# Reading a minibinder's interface with a RidA family protein

A proline sits in a loop just past the first strand of our target, a RidA family protein. Our 91-residue minibinder lays a strand alongside that stretch and meets the proline with a phenylalanine and an isoleucine.

Here is the target: MTITRYQPGKRLAAAVKHNNTLYLSGQVANDAKGTVEAQTKDILDQIDALLKEAGTDKSKVLMVNIYLPSMADFAAMNGAYDAWVDKNNLPARATIEARLADPNLRVEISAIAALD

And here is the starting binder: SAEERRSVLILLELFKKAKLEKLSDGTFMLTMPLSDKIKNIIYTFEGKTVKRLVQRAVNLFMGAGNKGYKVRQFYTTEDGLFKVHFRKLPQ

Every structure and every effect on binding that we discuss is computed, not measured.

The proline is target P8. Binder strand 3 and the loop after it pair with the backbone of target I3, R5 and Q7, while binder I42 and F45 hydrogen-bond to the backbone of target K10. Each mutant makes one replacement in the running best binder and is compared with it.

## Y75->M

We begin on strand 3, where binder Y75 rests against target T4 and Y6. With methionine, predicted binding is stronger, and this becomes the running best. M75 keeps both neighbours and reaches target E53, while binder K48 gains a hydrogen bond to target N30. A flexible chain may fit this surface better than a ring.

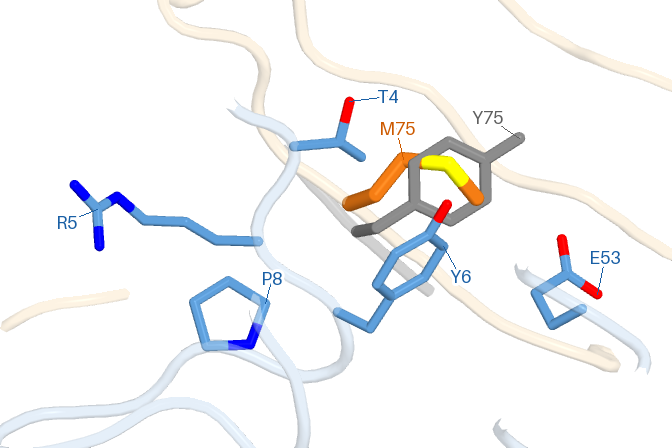
Y75->M, with the old side chain in gray, the new one in orange, and target T4, R5, Y6, P8 and E53 in blue. Each close-up shows one of several predicted models, with close polar atoms joined by dashes; only those that persist from model to model count as bonds in the text.

## R72->M

Binder R72, on the same strand, forms a salt bridge with target E53 but lies near the positive target K52. Methionine leaves predicted binding about the same, so arginine stays. M72 makes no lasting contact; losing an attraction and a repulsion together may even out.

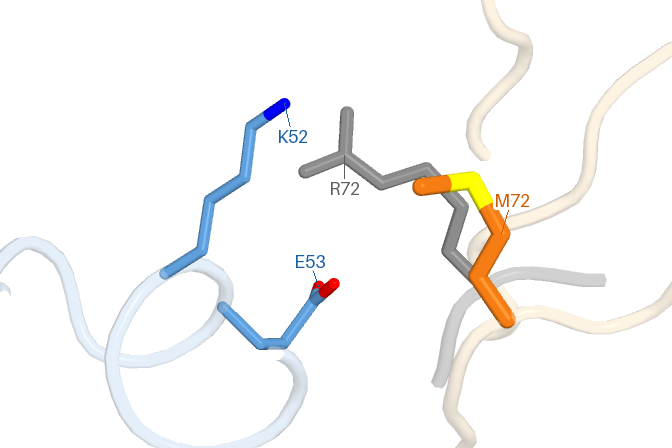
R72->M beside target K52 and E53.

## M75->W

Now tryptophan takes the place of binder M75, which touches target T4, Y6 and E53. This mutant is expected to be a weaker binder, and we keep methionine. The ring has the same neighbours, and binder Q73 gains a hydrogen bond to target Q7, but binder K48 loses its bond to target N30. Like tyrosine, tryptophan may be too rigid or bulky here.

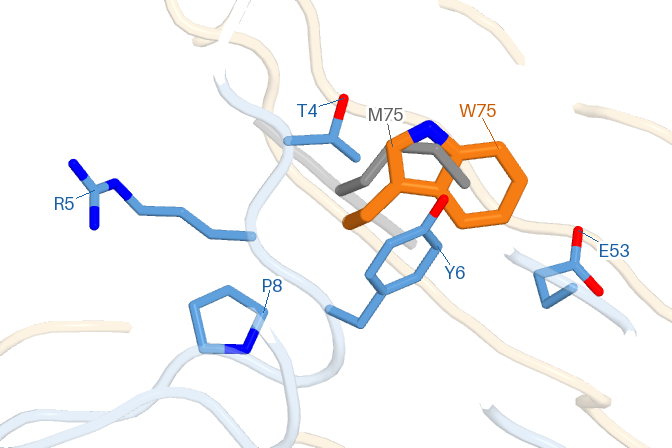
M75->W with target T4, Y6 and E53.

## F45->E

Binder F45, in a loop, holds target K10 backbone to backbone. Predicted binding hardly moves with glutamate, which we leave behind. The backbone bond survives, plausibly because it needs no particular side chain, though binder K48 lets go of target N30.

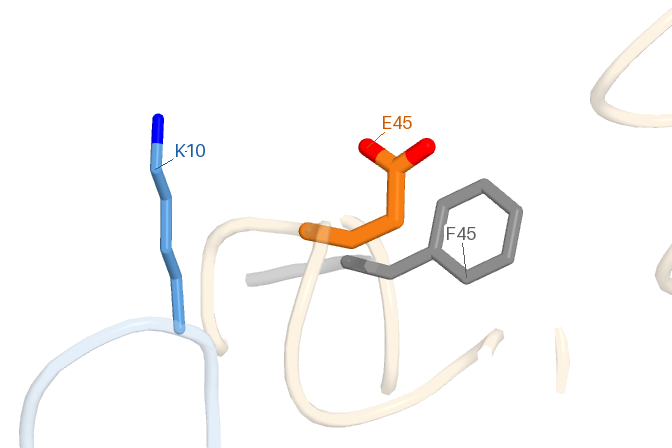
F45->E next to target K10.

## K48->R

On helix 3, binder K48 donates that hydrogen bond to target N30. Arginine is expected to bind about equally well, and lysine stays. R48 finds no steady partner, which suggests that the bond contributes little by itself.

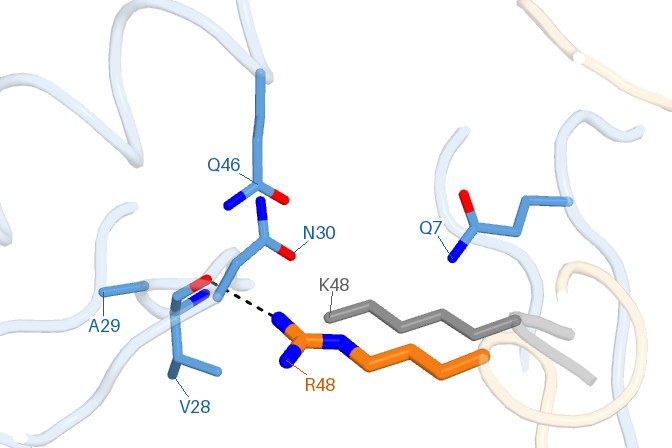
K48->R near target V28, A29 and N30.

## E78->D

In the loop after strand 3, binder E78 lies against target I3 and hydrogen-bonds to its backbone. Shorten it to aspartate and predicted binding is stronger, so we carry D78 forward. It preserves those contacts and adds one with target T2. The shorter chain probably tucks in more closely.

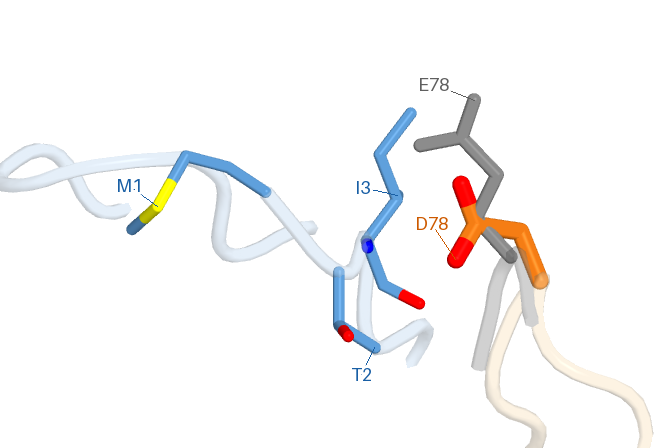
E78->D with target M1, T2 and I3.

## T76->L

Binder T76, on strand 3, pairs with the backbone of target R5. The leucine mutant is expected to be a far weaker binder, and we drop it. It cannot be placed reliably on the target, so we have no contacts to inspect. Perhaps the pairing depends on threonine's small, beta-branched shape, which suits strands.

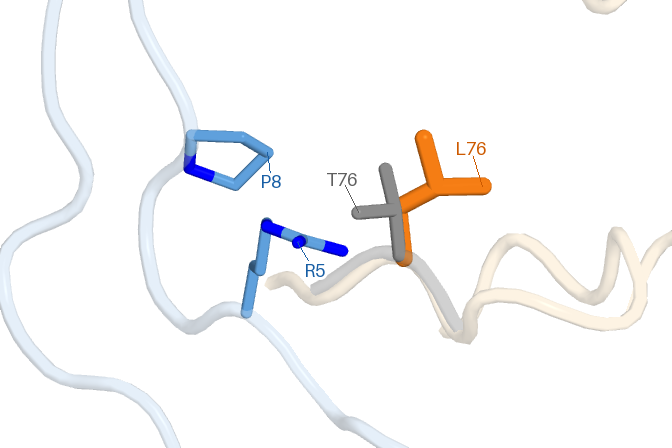
T76->L alongside target R5 and P8.

## G47->S

Binder G47, on helix 3, only grazes the target loop from Q7 to K10. Serine makes little difference to predicted binding and is not kept. It hydrogen-bonds to the backbone of target Q7, while binder R72 loses its salt bridge to target E53; gain and loss may cancel.

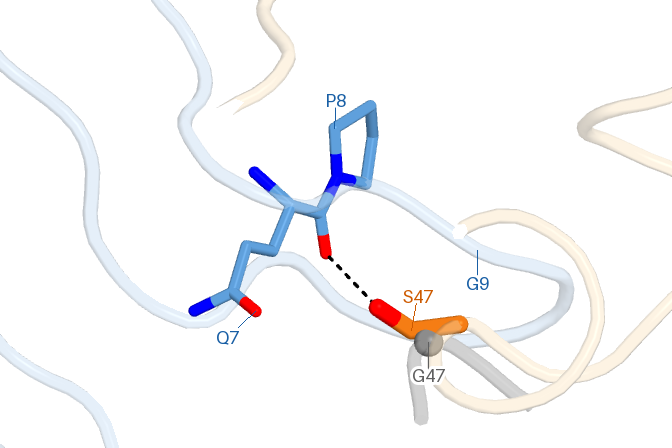
G47->S by target Q7, P8 and G9.

## F74->K

Back on strand 3, binder F74 covers target Q7 and P8 and pairs with the Q7 backbone. With lysine, predicted binding is far weaker, so phenylalanine remains. No dependable arrangement of the complex emerges. A charged chain is probably a poor substitute for a ring lying against proline.

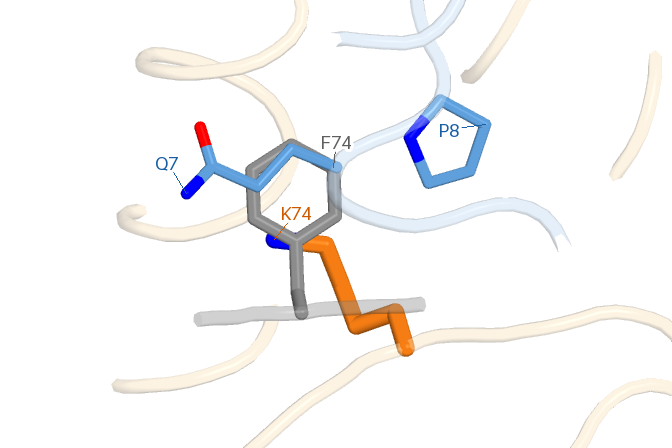
F74->K with target Q7 and P8.

## T77->D

Further along the strand, binder T77 touches target T2 and T4. Aspartate leaves predicted binding essentially unchanged, and the running best stands. D77 retains only the T2 contact, so touching T4 from here seems dispensable.

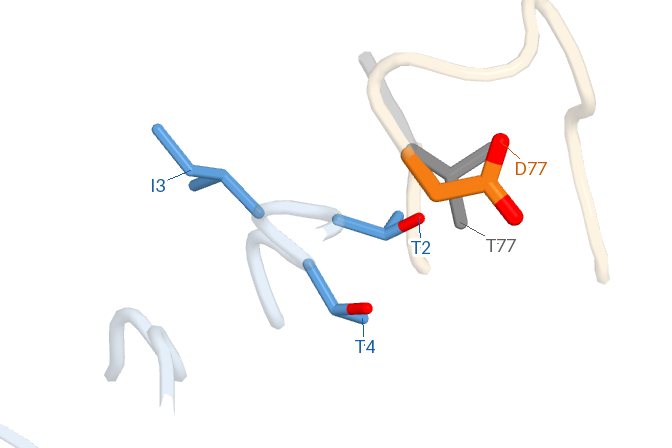
T77->D beside target T2, I3 and T4.

## I42->S

From helix 2, binder I42 leans on target P8 and G9 and bonds to the backbone of target K10. The serine mutant is expected to bind much as before, and we keep isoleucine. S42 retains the backbone bond and trades the packing for a hydrogen bond to the P8 backbone, apparently an even exchange.

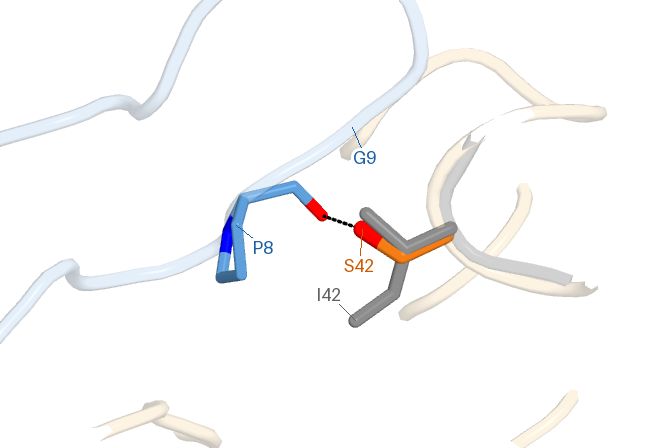
I42->S near target P8 and G9.

## Q73->R

In the running best, binder Q73 on strand 3 sits against target E53. Arginine makes predicted binding far weaker and is discarded. R73 touches target Y6 and E53 and bonds to the E53 backbone, and binder K51 gains a hydrogen bond to target Q7. But binder M75 loses target E53, and binder R72 loses both its salt bridge and its closeness to target K52. The longer chain may displace its neighbours, though the contacts hardly explain so large an effect.

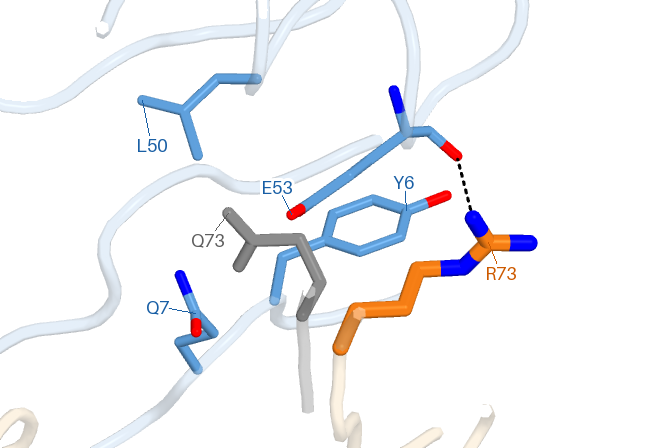
Q73->R among target Y6, Q7, L50 and E53.

## Y43->A

Binder Y43, on helix 2, just brushes target K10. Cut back to alanine, the mutant is expected to be a stronger binder and becomes the running best. A43 is equally peripheral, while binder Q73 gains a hydrogen bond to the backbone of target Q7. The local contacts offer no explanation; removing the ring may let the binder settle differently.

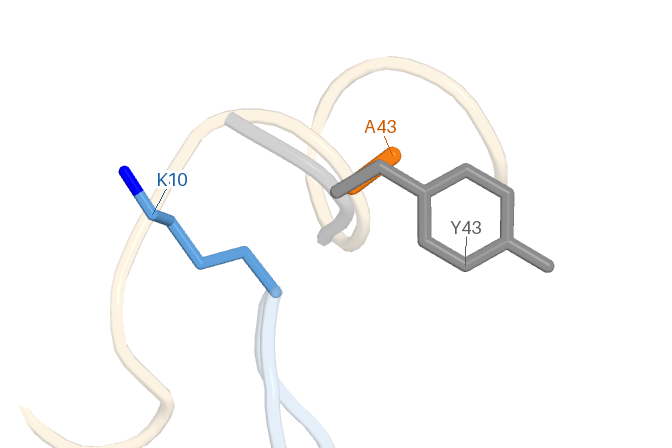
Y43->A next to target K10.

## R72->L

At this point binder R72 still lies near target K52, but has no salt bridge to target E53. Predicted binding is stronger with leucine, and we adopt it. L72 only skims E53. Removing the charge may help now that the repulsion is uncompensated, whereas the earlier methionine also cost a salt bridge. Leucine could also simply suit the strand better.

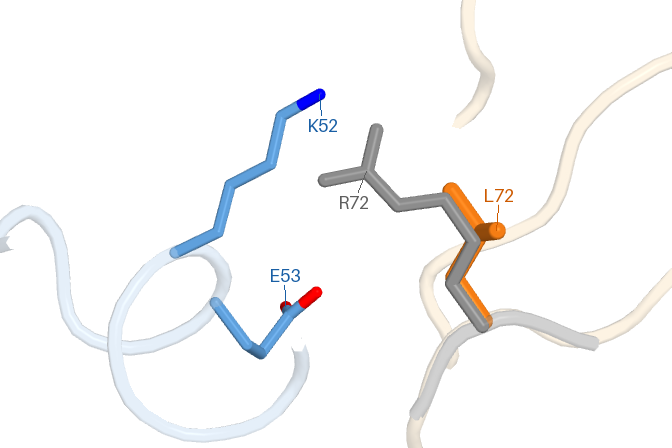
R72->L with target K52 and E53.

## F74->M

We return to binder F74, lying over target Q7 and P8, and put in methionine. Predicted binding is weaker, so the ring stays. M74 keeps the backbone bond and both neighbours. Taken with the lysine result, this suggests that a nonpolar chain partly serves, but a flat aromatic face fits the proline better.

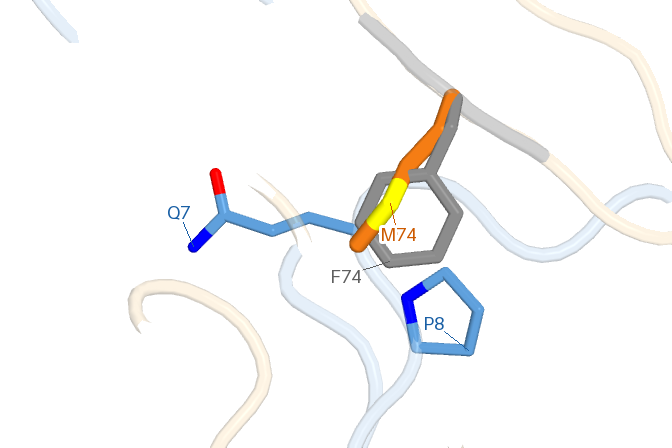
F74->M beside target Q7 and P8.

## G47->S with A43 and L72 in place

Binder G47 now lightly touches target Q7, P8 and G9. This time the serine mutant is expected to be a weaker binder, and glycine remains. S47 again bonds to the Q7 backbone, but binder K48 loses target N30 and binder Q73 loses target Y6. In both backgrounds, making room for serine seems to cost contacts elsewhere, and here the cost may exceed the gain.

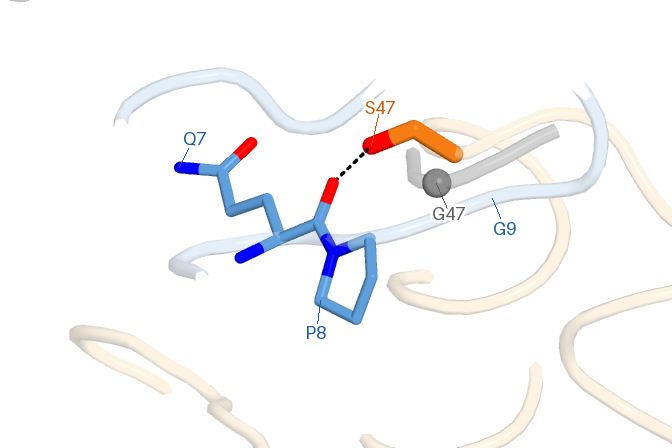
G47->S near target Q7, P8 and G9.

## The design with Y43->A, R72->L, Y75->M and E78->D

The overall best carries these four replacements and is expected to be a far stronger binder than the start, with a confidently modelled interface.

Its sequence is: SAEERRSVLILLELFKKAKLEKLSDGTFMLTMPLSDKIKNIIATFEGKTVKRLVQRAVNLFMGAGNKGYKVLQFMTTDDGLFKVHFRKLPQ

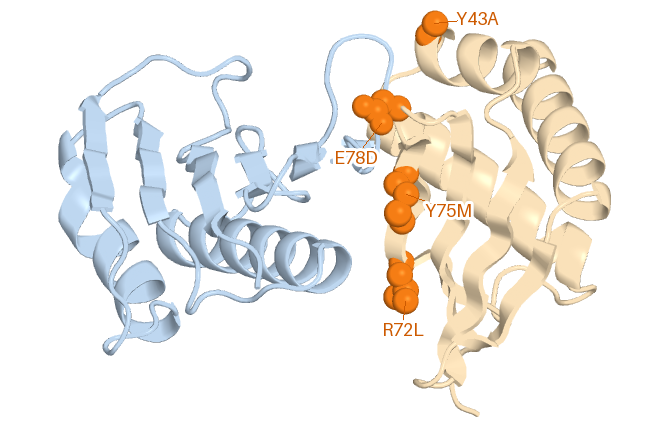
The whole final complex, with the target in pale blue, the binder in pale orange and the side chains that differ from the start as orange spheres.

So what does this target want? The predictions favor a binder that pairs with its backbone: binder F74, T76 and D78 with target Q7, R5 and I3, and binder I42 and F45 with target K10. Binder E46 adds salt bridges to target K10 and R11, and binder H85 a hydrogen bond to target E53, though no mutant tests either.

For the binder's side chains, they favor an aromatic ring at 74 against target P8, glutamine at 73, flexible methionine at 75, compact threonine at 76 and the shorter acid at 78. At the margins they prefer small alanine at 43 and uncharged leucine at 72, while 42, 45, 48 and 77 each tolerate the one replacement tried.

They argue against lysine or methionine at 74, arginine at 73, large rings at 75 and leucine at 76. They also favor leaving glycine at 47, where an extra hydrogen bond brings no predicted gain.